# Fitting a nanobody to a STAS domain

A protein surface that mixes oily and charged groups poses two problems at once. Nonpolar side chains must be covered without crowding, and polar groups that lose their water need new partners. The target here, a STAS domain-containing protein from an unclassified Rhizobium, presents such a surface, with helices, a strand and a loop bringing methionines and phenylalanines close to acids and lysines.

Target sequence: MSGKAMKKLSLEKILDLNEASALHGKLMSMRGSDLAIDGSAVERCGALCIQVLMSASKTWEQEKLSFKFSNISDALVKTMQLIGVNHEMMLAKESKQ

Starting nanobody: QVQLQESGGGLVQPGGSLRLSCTASESTDNILTMGWYRQISGKERELVARITISSGSTDYSDSVKGRFTITRDNTKNTVYLQMNSLKRGDTAVYYCNAFLFKGGSISDIWGQGTQVTVSS

Co-folded model of the target and the binder:
């Protein structure tokens, strides 16, 4: 049960390779509180920044804190769906019986 | 595991209306967006309408803007697509989609599809 005030992070319009380290550092500085992500401004997002967001989401879940998007752009959704489809295809090829 | 139950398709004349519904088997707390894609025969599946569950923000393809409206009822874990002024080119299988982002995982969940046929 979270008792801390929710923190908010607005994602920048361009999240390519060059922005991944800064995004990671910003997310790590916000650990310890529920986090609402505003992804509505994102126009382009590279795979490394998606991986940073996925890793942060896992960290928040492990710490039993909320990591949720309050809004999300179509461009960001499409990019995340593409990465998710590739991940699922790799897991399906590893299927055992 | 989230499953989607779709309803509301059918046969309608040009200019007519249909309302599709899609209900998630569990609370929408972990669902980021819900919406519909459609597959017109011989074409790839394309976005029709999407709603961000937490905010109510909507996104529509250009081909349906002004004719289709997506809404949500989070208390029923349900989204609705009101389809007005239907055209023969809207004939397709409509698939409900739920997009989840939780705990380092991305999941696309799809319904089985609902046929919409616009024919006189």
């Amino acid at each position: 049960m979270s008792g801390k005030a929710m923190k908010k992070l607005s994602l920048e319009k361009i999240l390519d390779l060059n922005e991944a380290s800064a995004l990671h550092g910003k997310l790590m500085s916000m650990r310890g509180s529920d986090l609402a992500i505003d992804g509505s401004a994102v126009e382009r997002c590279g795979a490394l920044c998606i991986q940073v967001l996925m890793s942060a989401s896992k960290t928040w879940e492990q710490e039993k804190l909320s990591f949720k998007f309050s809004n999300i752009s179509d461009a960001l959704v499409k990019t995340m769906q593409l990465i998710g489809v590739n991940h699922e295809m790799m897991l399906a090829k590893e299927s055992k019986q | 595991q989230v499953q989607l139950q779709e309803s509301g398709g059918g046969l309608v004349q040009p200019g007519g209306s249909l309302r599709l519904s899609c209900t998630a088997s569990e609370s929408t707390d972990n669902i980021l967006t819900m919406g519909w894609y459609r597959q017109i025969s011989g074409k790839e599946r394309e976005l029709v309408a999407r709603i961000t569950i937490s905010s109510g923000s909507t996104d529509y393809s250009d081909s349906v803007k002004g004719r289709f409206t997506i809404t949500r009822d989070n208390t029923k874990n349900t989204v609705y697509l009101q389809m007005n002024s239907l055209k023969r080119g809207d004939t397709a299988v409509y698939y409900c989609n739920a997009f989840l982002f939780k705990g380092g995982s991305i999941s696309d969940i799809w319904g089985q599809g609902t046929q919409v046929t616009v024919s006189s």

Both chains are numbered sequentially, with no antibody numbering scheme. All structures and outcomes below are computed predictions, untested by experiment.

At the start, the binder's CDR3 lays F99, F101 and I106 against the target's nonpolar residues, while CDR1 and CDR2 reach the region from target F69 to V77. Each mutant is built on, and compared with, the best design so far, called the template.

## 1. D29E + I106Y

Binder D29, in CDR1, grazes target K68, and I106, in CDR3, rests on target M54, M80 and G84. These changes likely make a far looser binder than the template, by prediction. The mutant has no reliable docked structure and is set aside. A tyrosine ring may be too bulky beside the two methionines, although D29E could contribute.

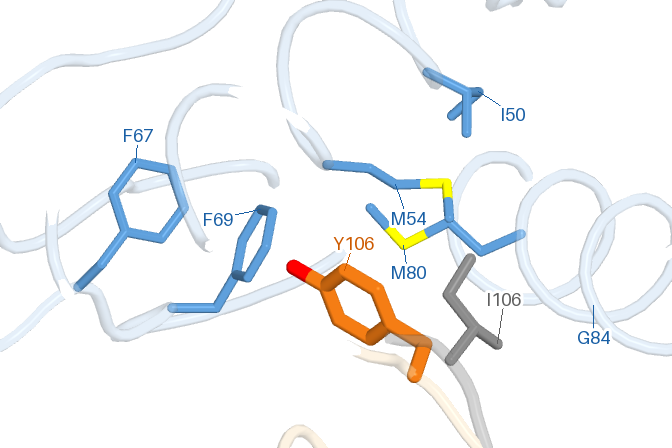
I106Y overlaid on the template pose near target M54, M80 and G84, with the old side chain gray, the new one orange and target residues blue. Throughout, dashed lines are the polar contacts of just the one model drawn; only those that persist from model to model count as bonds in the text.

## 2. F101Y + G104V

In CDR3, F101 nestles among target L53, M54, S57, F67, F69 and M80, while G104 skims target M54, S57 and K58. My prediction is that the pair greatly weakens binding, so the template stays. The model cannot place the mutant with confidence. Tyrosine may bury a hydroxyl in oily surroundings, and valine may obstruct a close approach that glycine allows.

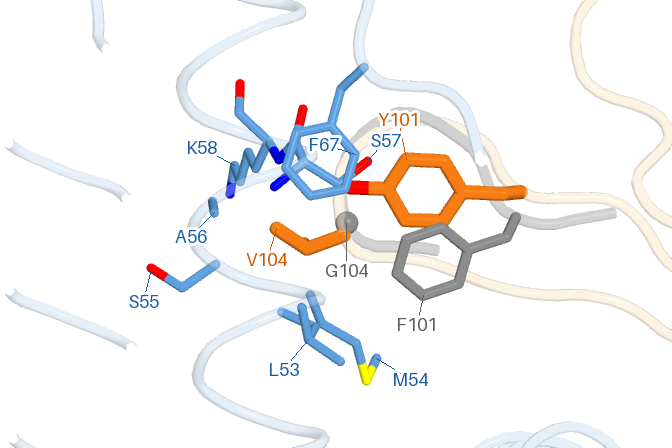
F101Y + G104V overlaid on the template pose near target L53, M54, S57 and F67.

## 3. T52N + G103H + I106W

T52, in CDR2, lightly touches the target loop from S70 to I72. In CDR3, the G103 backbone hydrogen-bonds to target S57 and E61, and I106 covers target M54, M80 and G84. Our model suggests that these changes severely hinder recognition, and none is kept. No dependable complex emerges. Crowding at 106 is again plausible, but the other changes cannot be cleared.

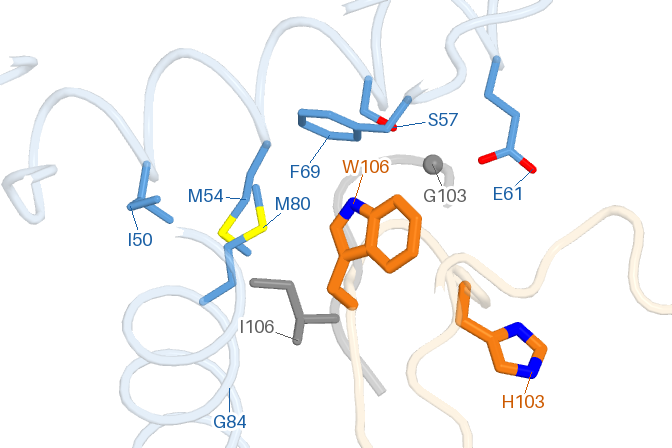
I106W and G103H overlaid on the template pose near target M54, S57, E61 and M80.

## 4. S55T + I106L

Binder S55, in CDR2, brushes target S70 and N71, and I106 lies on target M54, M80 and G84. The mutant is predicted to be a tighter binder and becomes the template.

L106 keeps the same partners, and T55 brushes target N71 and I72. Elsewhere, binder D29 gains a salt bridge to target K68, and binder S57 a hydrogen bond to target D74. Binder Y37 loses its hydrogen bond to target Q81, and R50 leaves target D74 and V77. Leucine branches farther from the backbone than isoleucine and may let the interface settle differently, but either change could drive the gain.

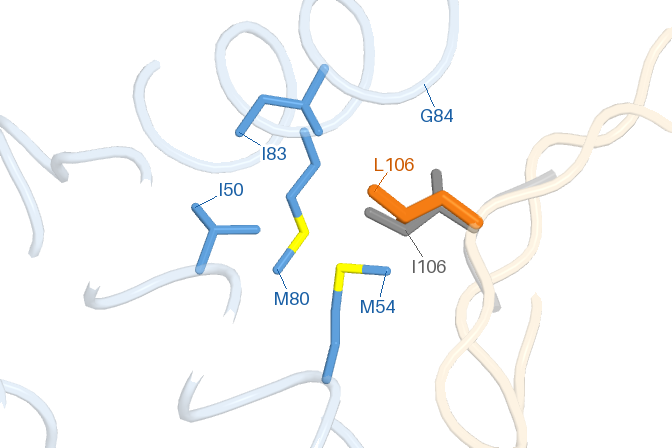
I106L beside target M54, M80, I83 and G84.

## 5. G103T + G104W

Both CDR3 glycines hydrogen-bond through their backbones to target S57. I expect these changes to weaken binding greatly, and the template is retained. The docking becomes uncertain. With the binder's backbone so close to the target helix, there may be little room for a branched threonine and a large indole.

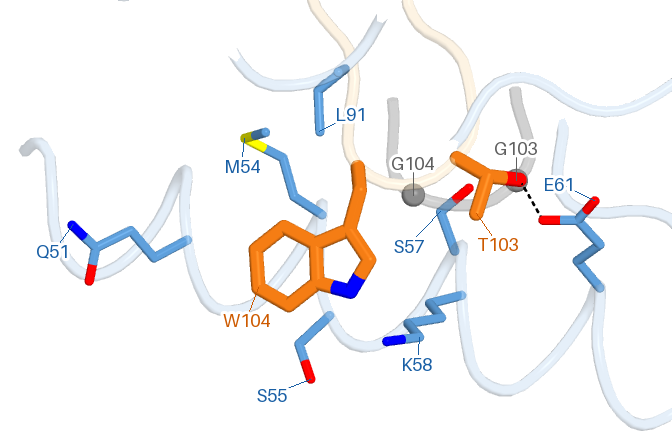
G104W and G103T near target M54, S57, K58 and E61.

## 6. T33N + L106F

T33, in CDR1, leans on target V77, and L106 on target M54, M80 and G84. Our model suggests that the pair strongly impairs recognition, so it is dropped. No convincing binding mode is found. Phenylalanine is nonpolar like leucine, so any fault at 106 probably lies in size or shape. Asparagine at 33 also gives up threonine's methyl group.

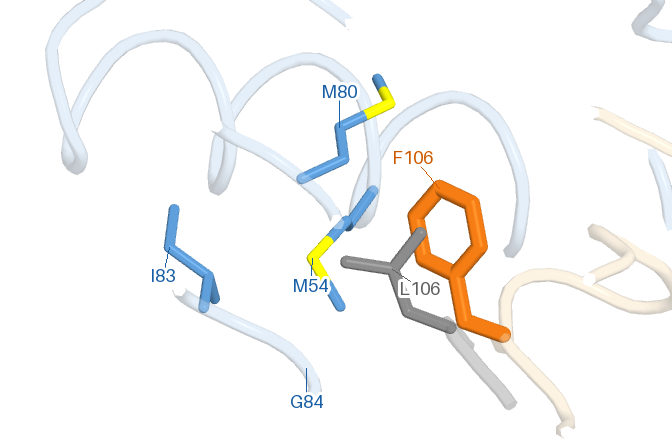
L106F overlaid on the template pose near target M54, M80, I83 and G84.

## 7. R50K + F101V

R50, in CDR2, now lies against target Q81, while F101 fills the patch around target L53, M54, F67, F69 and M80. The mutant is predicted to bind far more loosely than the template, which stands. Its position on the target is unresolved. Valine probably leaves much of the ring's space empty, though the effect of lysine is not isolated.

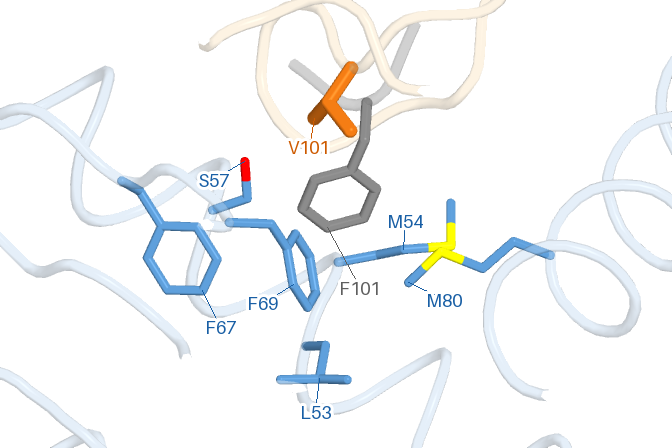
F101V overlaid on the template pose near target L53, M54, F67, F69 and M80.

## 8. I31F + K102R + G103N

I31, in CDR1, has no stable target partner. In CDR3, K102 grazes target S57 and E61, and the G103 backbone bonds to target S57. My prediction is that this combination weakens binding sharply, and it is not kept.

Neither F31 nor R102 holds a steady contact. N103 rests on target E61 without the backbone bond, and binder D29 loses its salt bridge to target K68. These losses may explain the decline, but cannot be assigned to one change.

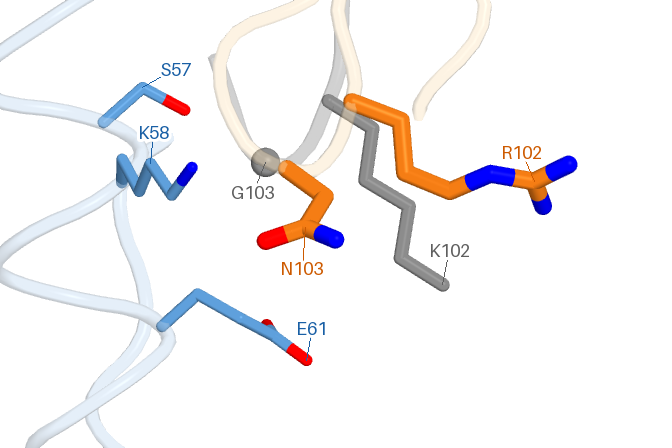
G103N and K102R near target S57, K58 and E61.

## 9. N30Y + L106H

N30, in CDR1, just reaches target F67 and K68, and L106 covers target M54, M80 and G84. Our model suggests that these changes badly hinder recognition, leaving the template in place. The mutant cannot be docked reliably. Histidine's polar ring seems a poor match for methionines, though the tyrosine may also interfere.

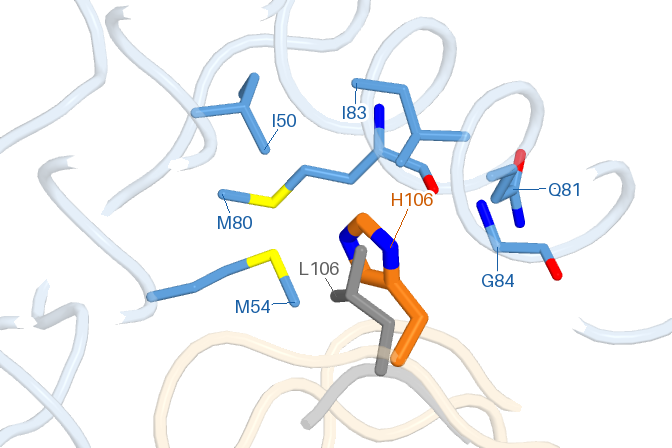
L106H overlaid on the template pose near target M54, M80, I83 and G84.

## 10. G103Q + L106S

In CDR3, G103 bonds through its backbone to target S57, and L106 sits on target M54, M80 and G84. The prediction is a much looser binder, and the mutant is discarded. No trustworthy complex is obtained. Serine would leave the methionines largely uncovered, while glutamine might disturb the neighbouring backbone contacts.

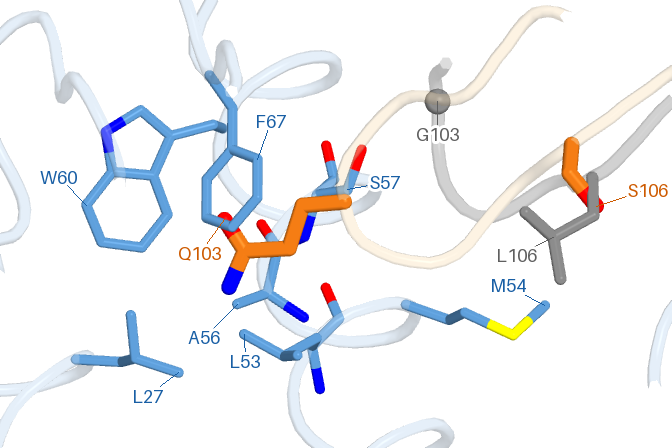
L106S + G103Q overlaid on the template pose near target L53, M54, S57 and W60.

## 11. L32I + S105L + D108N

L32, in CDR1, contacts target F69 and I72. In CDR3, S105 skims target M54, and D108 now lacks a steady partner. I expect these changes to strengthen binding, and all three enter the template.

I32 keeps leucine's partners and adds target V77, while L105 still only skims M54. N108 forms backbone and side-chain hydrogen bonds with target E88, and the binder's G103 backbone regains its bond to target E61. An aspartate would repel E88, whereas an amide can donate a hydrogen bond to it. This and the wider packing at 32 plausibly contribute, although neither is tested alone.

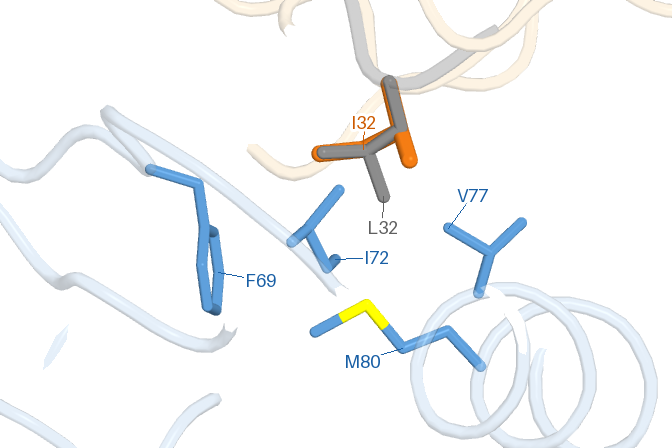
L32I beside target F69, I72, V77 and M80.

## 12. D29W + F99W + F101L

D29, in CDR1, lies against target K68. In CDR3, F99 rests on target M80 and Q81, and F101 on target L53, M54, S57, F67 and F69. Our model suggests a severe loss of recognition, so the template is unchanged. The bound arrangement is poorly defined. Leucine may fail to match the flat ring at 101, and either tryptophan could crowd the interface.

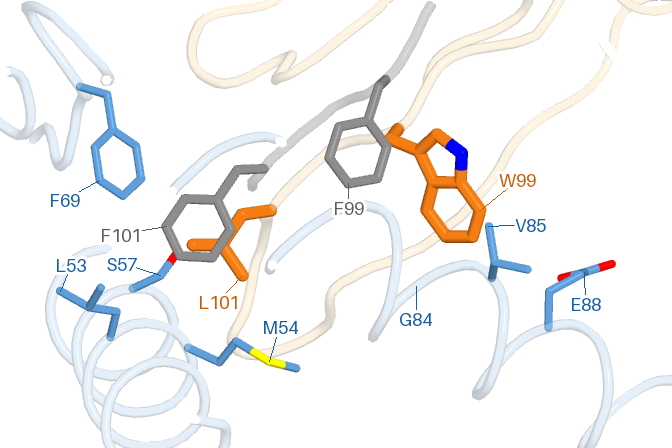
F101L and F99W near target L53, M54, F69 and G84.

## 13. T33I + K102R + L106G

T33, in CDR1, now hydrogen-bonds to target Q81. In CDR3, K102 brushes target S57 and E61, and L106 spans target M54, M80, I83 and G84. The mutant is predicted to be far looser than the template and is set aside. The model finds no secure placement. Isoleucine lacks threonine's hydroxyl and glycine lacks a side chain, so a polar and a nonpolar contact are probably lost together.

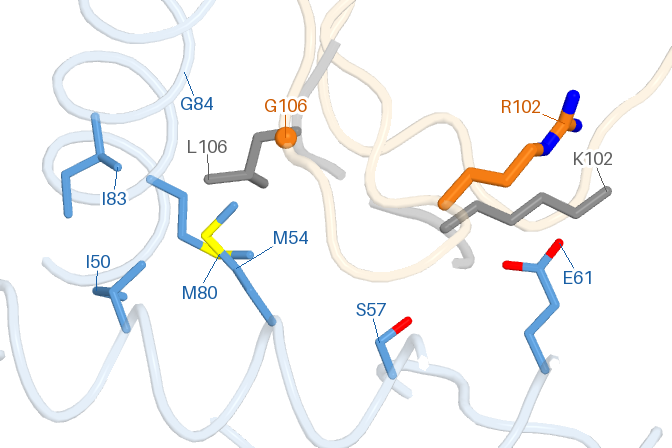
L106G and K102R overlaid on the template pose near target M54, S57, E61 and M80.

## 14. R50Q + G103N

R50, in CDR2, lies along target Q81 and hydrogen-bonds to it. The G103 backbone, in CDR3, bonds to target S57 and E61. My prediction is that the pair strengthens binding, and it becomes the template.

Q50 preserves the bond to Q81. N103 keeps the backbone bond to target S57 and trades the one to E61 for packing against that residue. Binder D59 gains a salt bridge to target K78, perhaps because removing arginine's charge favors the lysine's approach. G103N also appears in mutant 8, so its presence in that poor combination does not condemn it. Its partners or the template evidently matter.

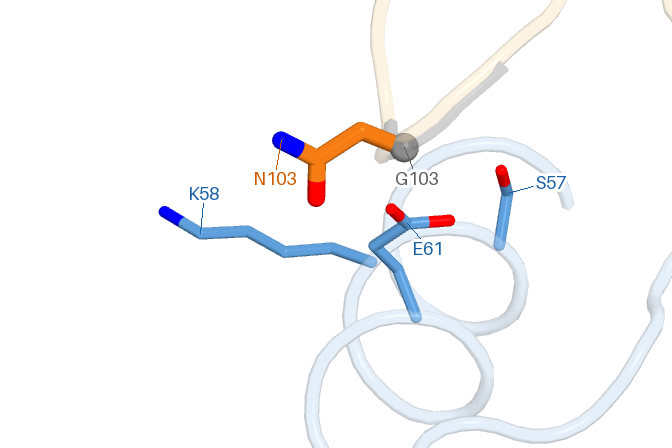
G103N beside target S57, K58 and E61.

## 15. S57G + K102R + L105R

Binder S57, in CDR2, hydrogen-bonds to target D74. In CDR3, K102 grazes target S57 and E61, and L105 grazes target M54. Our model suggests that these changes hinder recognition, and they are not kept.

G57 has no steady contact. R102 only skims target S57, and R105 target M54 and L91. The likeliest cost is the lost bond to D74, which neither arginine makes up for.

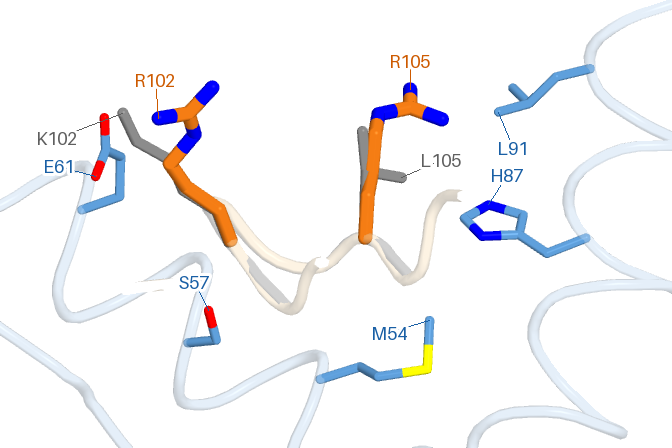
K102R and L105R near target M54, S57, E61 and L91.

## 16. K102G + N103T + N108L

All three positions lie in CDR3. K102 lightly touches target S57 and E61, N103 bonds to that serine and leans on the glutamate, and N108 both bonds to and rests on target E88. The predicted result is a far looser binder, so the template stays.

G102 grazes target S57. T103 and L108 still touch E61 and E88, respectively, but the hydrogen bonds from both positions disappear. Covering a carboxylate without offering it a polar partner is probably costly.

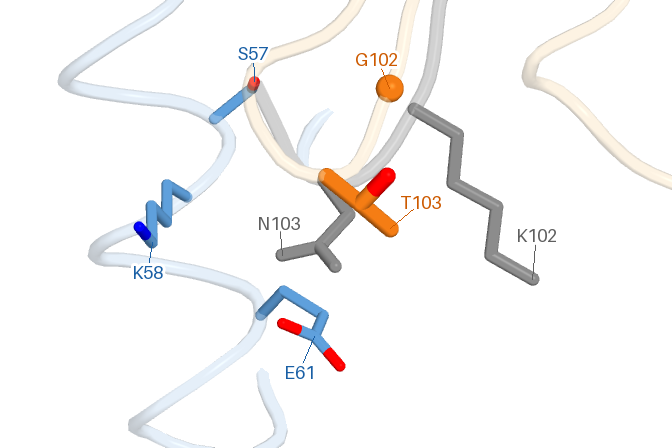
N103T and K102G near target S57, K58 and E61.

## 17. T33A + L106K

T33, in CDR1, bonds to target Q81, and L106, in CDR3, covers target M54, M80 and I83. I expect the pair to weaken binding greatly, and it is dropped.

The binder shifts on the target. Neither new residue keeps a steady contact, and binder N108 no longer rests on target E88. Alanine cannot supply the hydroxyl, and lysine's charge probably resists burial among nonpolar residues.

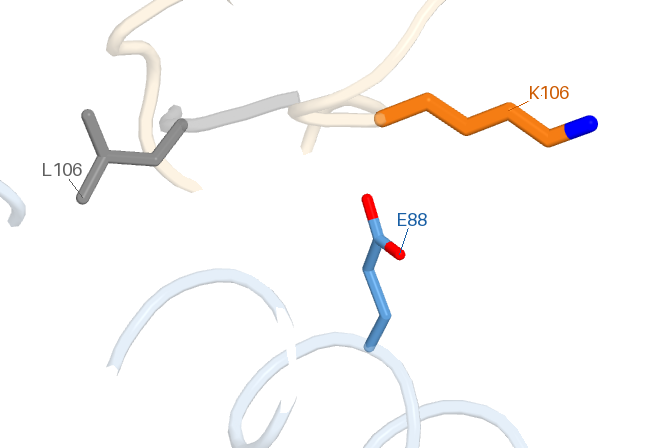
L106K near target E88, with the earlier binder overlaid on the mutant's pose.

## 18. S54E + D59N + S107K

In CDR2, S54 brushes target F69 through I72, and D59 forms a salt bridge with target K78. S107, in CDR3, just reaches target E88. Our model suggests that these changes hinder recognition, and the template is retained.

E54 rests on target S70, N59 has no steady partner, and K107 only skims E88 despite its opposite charge. Binder F101 also loses contact with target M80. The lost salt bridge and packing probably outweigh the new contact.

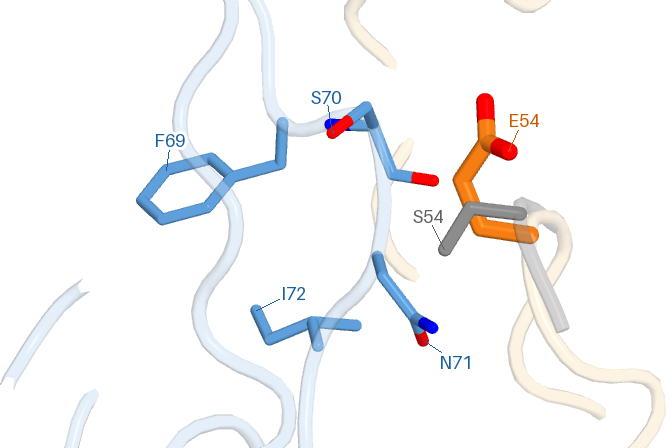
S54E beside target F69, S70, N71 and I72.

## What the target asks of a binder

The best design is mutant 14, carrying L32I + R50Q + S55T + G103N + S105L + I106L + D108N. It is predicted to bind far better than the starting nanobody, with a confidently modelled interface.

Final sequence: QVQLQESGGGLVQPGGSLRLSCTASESTDNIITMGWYRQISGKERELVAQITISTGSTDYSDSVKGRFTITRDNTKNTVYLQMNSLKRGDTAVYYCNAFLFKNGLLSNIWGQGTQVTVSS

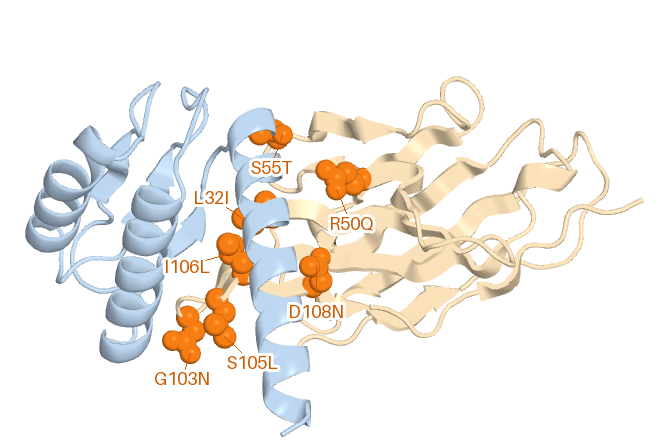
The final complex, with the target pale blue, the binder pale orange and side chains that differ from the start as orange spheres.

Because every mutant combines changes, preferences at single positions are inferences. The predictions favor a closely fitted nonpolar core. Binder F101 fills the patch formed by target L53, M54, F67, F69 and M80, and F99 covers target M80 and Q81. Position 106 suits a medium aliphatic side chain such as leucine against target M54, M80 and I83, while I32 meets target F69, I72 and V77.

Around this core, the predictions favor matched polar partners. Binder T33 and Q50 bond to target Q81, the hydroxyl of binder S57 to target D74, the D59 carboxylate to target K78, and the N108 amide to target E88. The backbones of binder N103 and G104 should stay close enough to bond to target S57.

The predictions argue against aromatic, charged or very small residues at 106, against replacing F101 with tyrosine or an aliphatic residue, and against bulk at 104. They also discourage removing polar partners at 33, 57, 59 and 108, and give no support to adding positive side chains along CDR3.